Sequence changes in a nanobody designed against RsfS

The target was RsfS from Eubacteriales, a ribosomal silencing factor. The site combined a helical stretch rich in hydrophobic side chains, a neighboring strand surface carrying both charged and nonpolar residues, and nearby loops. Every structure and outcome here was computed, not measured, with the effect of each change inferred from how a structure prediction model rated the interface.

Target sequence: MSENKYLRTIVKALDDKKGNDIRVIRISEISSMCDYLVIADGSNRNQVQAMCNNVEHAMREAGAEMKNREGYANGGWILLDYYDIIIHVFSEKERSFYDLDNIWRDGELLRLGEY

Starting nanobody: EVQLVESGGGLVQAGDSLRLSCTASGRTFGIIAMAWFRQAPGKEREFVSVIIRGSGRTDYADSVRGRFSISADSAKNTVYLQMNSLKPEDTAVYYCAVNSDPRRLGLDPEGNYDHWGQGTQVTVSS

A model of the two together, with the target as the first chain:
């Protein structure tokens, strides 16, 4: 089964800006709100913003249209909404604080190469 | 869908204590935060307290800090509000709310709560 074609683009863009612990979770079987969550952190709020800027740039070049963005000005937790894929980028502290990884643990954590 | 059921409201005297409960059932995946709000007659709904599920961190409105305590029993998907030293101005309908929408941020204590209970009445007489 093929996954969403944009997942690799997103992960590469986050990684190019030194994003930490980039996880892709398929939640389509447990939620109707979207198919995938992509979760990562940066060391500080400026890095989080840079990671998100790079995702937006790479996705625009790939022909993907963003639906919405929240939290950019603060930079502690930024959400990028690409319809079927919701991207959550945190500062390191805020990732631990909200622990979305554990909250969505019943989703399928995709390994590198599965997308 | 998530269903929220509050209980524990009632009529008490000023200075008394009361404990509210809220149990989440149904599709409880993705709940980031569970919170209490209240609405007094003729007033806007206001934030009371929140517990962040991942960290267990709590926060409170200034008007209740030191008197109210929020806690959770994750095994039962239940959150509690212990209300001590109650005052007549605490009279309100108390609502349980959760933030579970992965498409929205839920950082702000007063933020994006996507499911609400029906409320439980608390009346504090002088």
């Amino acid at each position: 089964m093929s996954e969403n074609k944009y997942l690799r683009t997103i992960v590469k863009a986050l990684d190019d800006k030194k994003g930490n612990d980039i996880r892709v979770i398929r939640i389509s079987e447990i939620s109707s709100m979207c198919d995938y969550l992509v979760i990562a952190d940066g060391s500080n709020r400026n890095q989080v913003q840079a990671m998100c800027n790079n995702v937006e740039h790479a996705m625009r070049e790939a022909g993907a249209e963003m639906k919405n963005r929240e939290g950019y000005a603060n930079g502690g937790w930024i959400l990028l909404d690409y319809y079927d894929i919701i991207i959550h980028v945190f500062s390191e502290k805020e990732r631990s604080f909200y622990d979305l990884d554990n909250i969505w643990r019943d989703g399928e954590l995709l390994r590198l190469g599965e997308y | 869908e998530v269903q929220l059921v509050e209980s524990g409201g009632g009529l008490v005297q000023a200075g008394d204590s009361l404990r509210l409960s809220c149990t989440a059932s149904g599709r409880t995946f993705g709940i980031i935060a569970m919170a209490w709000f209240r609405q007094a007659p003729g007033k806007e709904r206001e934030f009371v307290s929140v517990i962040i599920r991942g960290s267990g961190r709590t926060d409170y409105a200034d008007s209740v800090r030191g008197r109210f305590s929020i806690s959770a029993d994750s095994a039962k998907n239940t959150v509690y509000l212990q209300m001590n030293s109650l005052k007549p101005e605490d009279t309100a309908v108390y609502y349980c709310a959760v933030n579970s929408d992965p498409r929205r941020l839920g950082l702000d204590p007063e933020g994006n709560y996507d499911h609400w209970g029906q409320g439980t009445q608390v009346t504090v007489s002088s």

Numbering is sequential along each chain, not an antibody scheme. All changes were in the nanobody, and target residues are labeled as such. Each variant was compared with the parent sequence, meaning the best design up to that point.

The first variant combined F29S in CDR1 with D101S and R103Y in CDR3, and the predicted effect was strongly negative. F29 had rested against target I30 and D106, and D101 against target M33. R103 had formed a salt bridge with target D81 and hydrogen bonds to the backbone of target M33 and Y83. The model could not place the variant reliably, and no single change could be blamed.

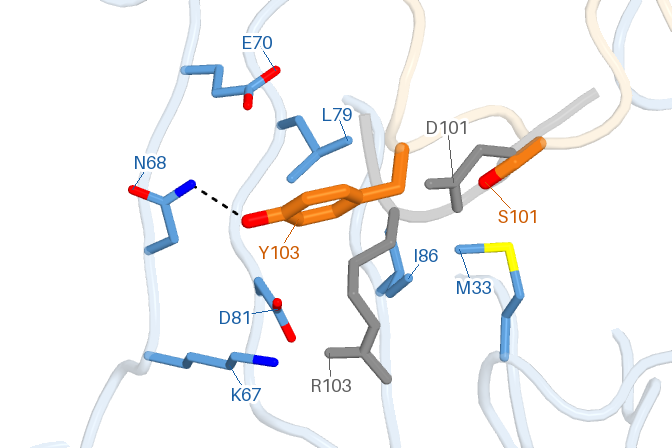
R103Y and D101S near target M33, D81 and I86, with old side chains gray, new ones orange and target residues blue. The close-ups each come from a single predicted structure, whose polar contacts are dashed; the description keeps to bonds found in a majority of the models.

R104G, in CDR3, was computed to be unfavorable. Glycine could not keep the arginine's salt bridge to target E70, and no dependable pose emerged. The lost charge pair or a floppier loop may have contributed.

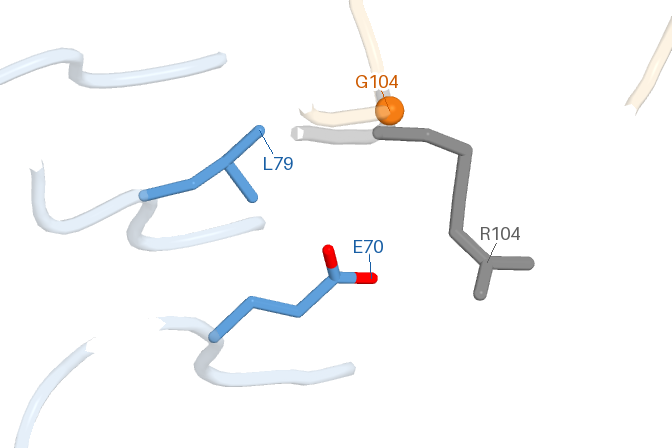
R104G beside target E70 and L79.

With G30A, S55F and L107V, one change per CDR, the nanobody underperformed badly in silico. G30 had grazed target I103 and W104, S55 had hydrogen-bonded to the backbone of target F97, and L107 had lain against target W77 and Y98. The binding mode became uncertain, leaving the three effects unresolved.

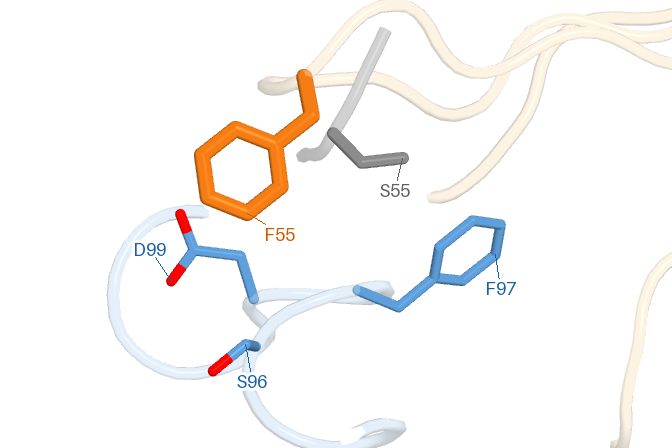
S55F near target S96, F97 and D99, with the variant overlaid on the parent's pose.

G54S, in CDR2, was predicted to be harmful. The glycine had only brushed target Y98 and D99, and the serine variant had no reliable pose, so contacts offered little explanation.

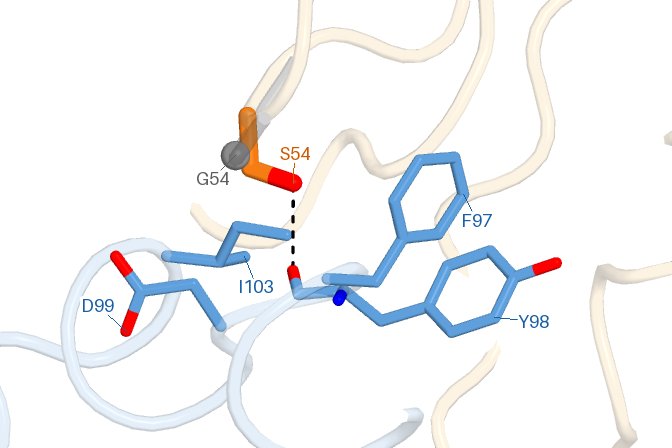
G54S near target F97, Y98, D99 and I103.

For F29I, the predicted effect was positive. Phenylalanine had packed against target I30 and D106, whereas isoleucine packed against target I30 and W104. A compact, branched side chain plausibly fitted better between these two hydrophobic residues. This variant became the parent sequence.

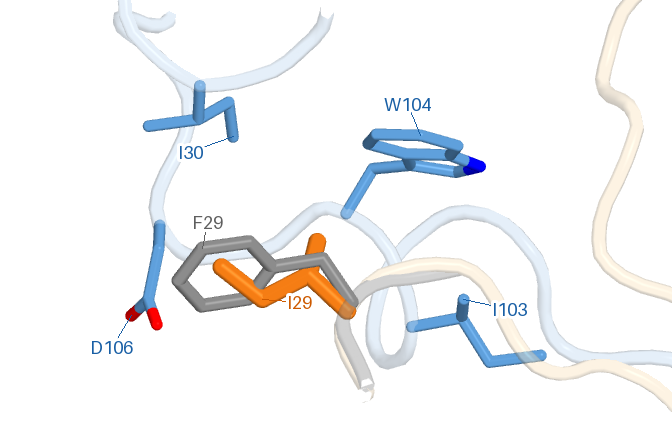
F29I among target I30, I103, W104 and D106.

The combination of G30K, P102S and L107F was computed to be highly unfavorable. P102, in CDR3, had nestled against target M33 and W104 while its backbone hydrogen-bonded to target H88. Serine removed that rigid nonpolar ring, while positions 30 and 107 gained bulk. Any of these could have cost the variant its well-defined pose.

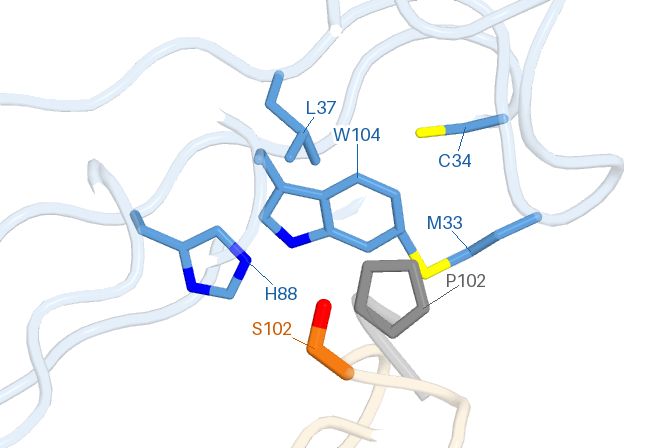
P102S near target M33, H88 and W104.

R104L was expected to give a weaker binder. The salt bridge to target E70 gave way to a glancing contact with target L79, which apparently did not make up for it.

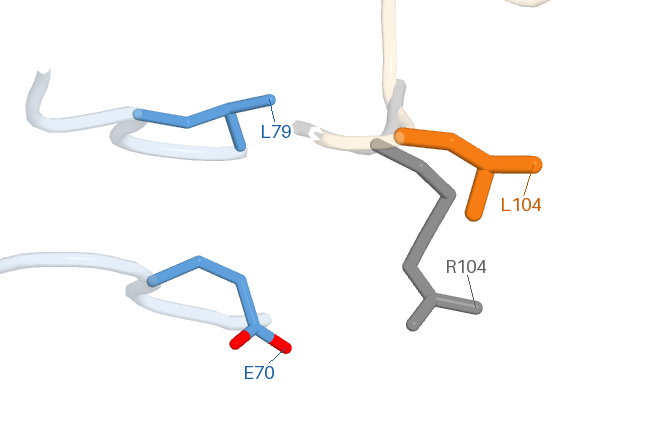
R104L beside target E70 and L79.

L107P, in CDR3, outperformed the parent sequence in silico. Leucine's packing against target W77 and Y98 was exchanged for a hydrogen bond from the proline backbone to target Y98, and nanobody R53 gained contact with target I103. Proline restricts backbone motion and may have held the loop in a suitable shape. The change was carried forward alongside F29I.

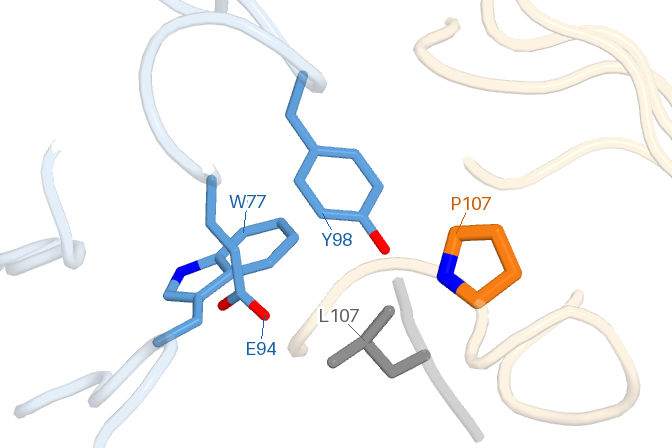
L107P near target W77, E94 and Y98.

G54R was predicted to be very harmful. The glycine had made light contact with target F97, Y98, D99 and I103. Although arginine could in principle pair with that aspartate, the model found no convincing pose, and the cause was unclear.

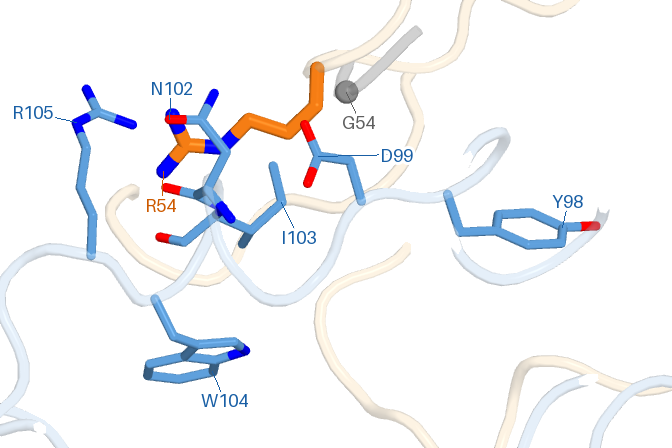
G54R near target Y98, D99, N102 and I103, with the variant overlaid on the parent's pose.

Together, G30A, P102E and R103H had a strongly negative predicted effect. Glutamate put a charge where proline had met target M33 and W104, and the shorter, mostly neutral histidine was a poor substitute for arginine's pairing with target D81. Both are plausible liabilities, but without a trustworthy pose neither could be separated from G30A.

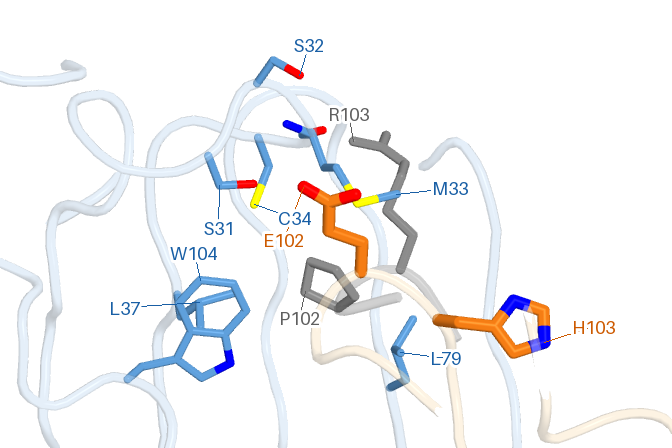
R103H and P102E near target M33, L79 and W104, with the variant overlaid on the parent's pose.

I31Y, in CDR1, was expected to make a much weaker binder. I31 had scarcely reached target I103, so the interface contacts did not explain why the pose became uncertain. The large ring might have disturbed the nanobody's own loops.

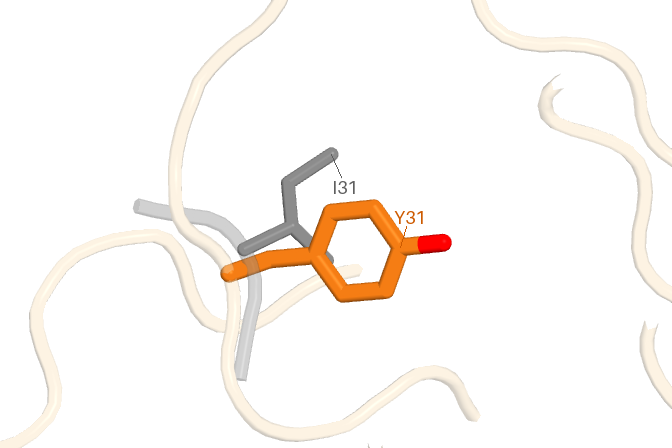
I31Y, overlaid on the parent's pose, with no target residue close enough to draw.

A variant carrying I29S, R53W and S100G fell far below the parent sequence in silico. Serine only skimmed target I30 and W104, and tryptophan did not keep R53's contact with target I103. Position 100 had no steady target contact either way. Nanobody I32 also lost its packing on target W77, and P107 traded its hydrogen bond to target Y98 for packing. Thinner hydrophobic contact was a likely factor.

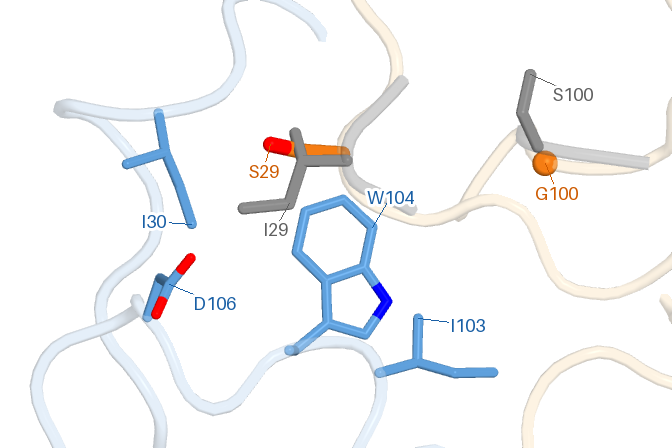
I29S and S100G, with target I30, I103, W104 and D106.

G54N, R103Q and R104K were jointly computed to be very unfavorable. The nanobody took a different pose, in which Q103 hydrogen-bonded to target S31 and lay against target M33 and W104, while N54 and K104 made no consistent contact. The salt bridges to target D81 and E70 were both gone, even though lysine preserved the charge at 104.

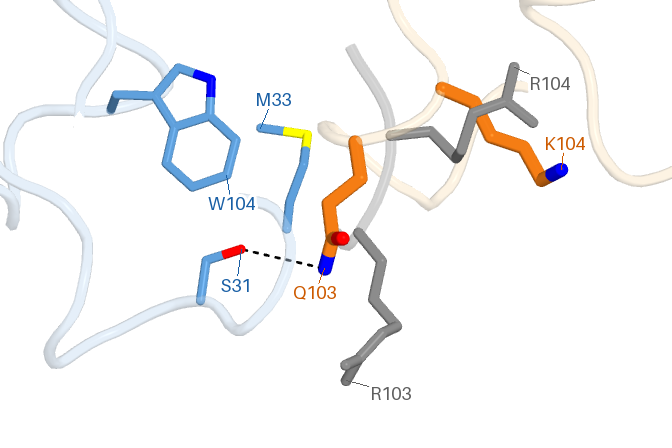
R103Q and R104K with target S31, M33 and W104, the parent overlaid on the new pose.

On its own, S55F was predicted to be harmful. Serine had packed against target F97 and hydrogen-bonded to its backbone through both side chain and main chain. Phenylalanine instead met target S96 and D99, and the contacts of R53 with target I103 and P107 with target Y98 were lost. The ring seemed too bulky to sit where serine had.

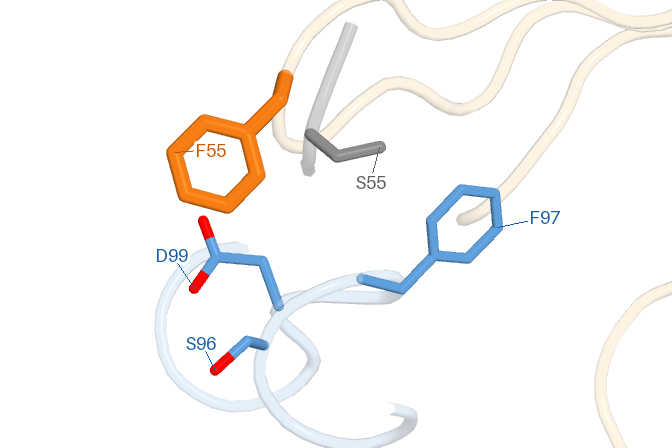
S55F near target S96, F97 and D99.

R57E, in CDR2, was predicted to be harmless, ranking about level with the parent sequence, which stayed unchanged. Both side chains leaned on target F97, suggesting that their hydrocarbon stems mattered more than their charge.

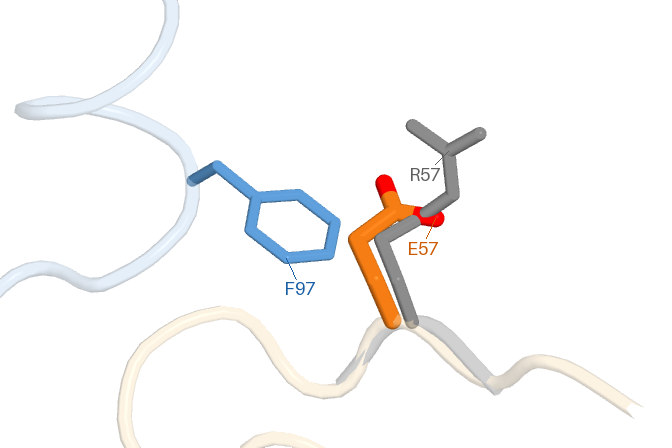
R57E against target F97.

The combination of G54R, R57E and R104M was computed to be favorable. R54 now lay along target Y98, D99, N102 and I103, with a salt bridge to the aspartate and a hydrogen bond to the asparagine. E57 stayed on target F97, while M104 gave up the salt bridge to target E70 for faint contacts nearby. Hydrogen bonds from S55, L105 and P107 also disappeared.

The new R54 contacts may have outweighed those losses. Yet G54R alone had been very harmful in the model on the same parent, R57E alone was neutral, and R104M was never isolated, so the gain belonged to the set. All three were carried forward.

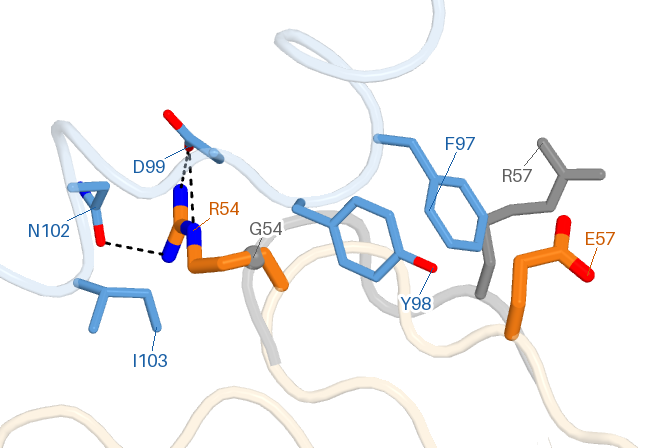
G54R and R57E with target F97, Y98, D99, N102 and I103.

For L105F, in CDR3, the predicted effect was sharply negative. Phenylalanine kept leucine's contacts with target E70, W77 and L79 and added target G71. P102 and D114 of the nanobody also gained contacts, but I29 lost target I30 and W104, and I52 lost target F97. The larger ring probably shifted the nanobody at the expense of CDR1 and CDR2.

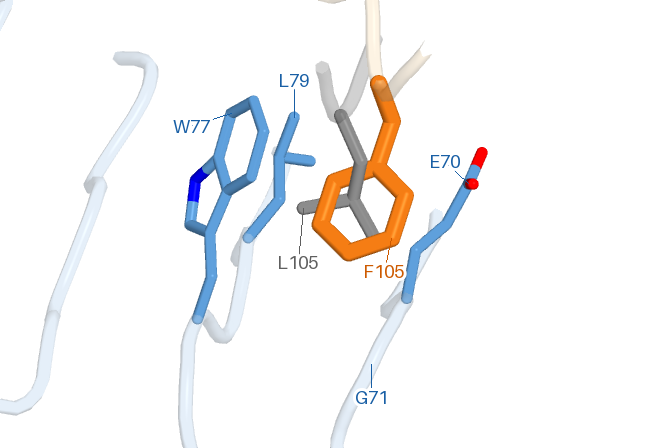
L105F among target E70, G71, W77 and L79.

R103S was expected to be a far weaker binder. The salt bridge to target D81 and the hydrogen bonds to target M33 and Y83 vanished, and the nanobody moved to another pose, with serine against target M33 and W104. This single change suggested that the arginine anchored the orientation, despite the like charge of nearby target K67.

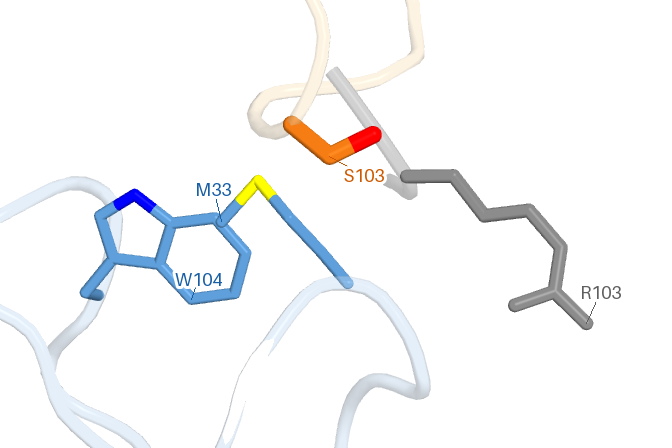
R103S with target M33 and W104, the parent overlaid on the new pose.

The best design overall carried F29I, G54R, R57E, R104M and L107P. It far outperformed the starting nanobody in silico, and its interface was predicted with confidence.

Final nanobody: EVQLVESGGGLVQAGDSLRLSCTASGRTIGIIAMAWFRQAPGKEREFVSVIIRRSGETDYADSVRGRFSISADSAKNTVYLQMNSLKPEDTAVYYCAVNSDPRMLGPDPEGNYDHWGQGTQVTVSS

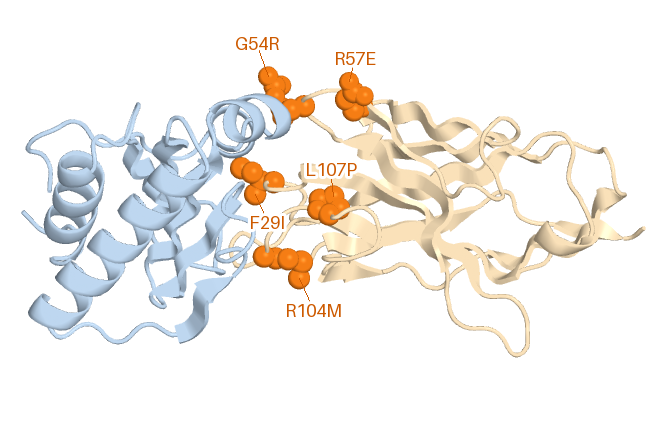
The final complex, with the target pale blue, the nanobody pale orange and the changed side chains as orange spheres.

For this target, the predictions favor a CDR3 with arginine at 103 reaching target D81, proline at 102 against target M33 and W104, and leucine at 105 on target W77 and L79. Proline was preferred over leucine at 107, and isoleucine over phenylalanine at 29, beside target I30 and W104. Nanobody I32, I52 and R53, together with a small serine at 55, covered the hydrophobic residues of the target helix, while position 57 tolerated either charge. Arginine at 54, paired with target D99, was favored only in the company of E57 and M104.

The predictions argue against aromatic rings at 31, 55 and 105, against replacing R103, and against changing G54 or R104 in isolation, at least to the residues tried.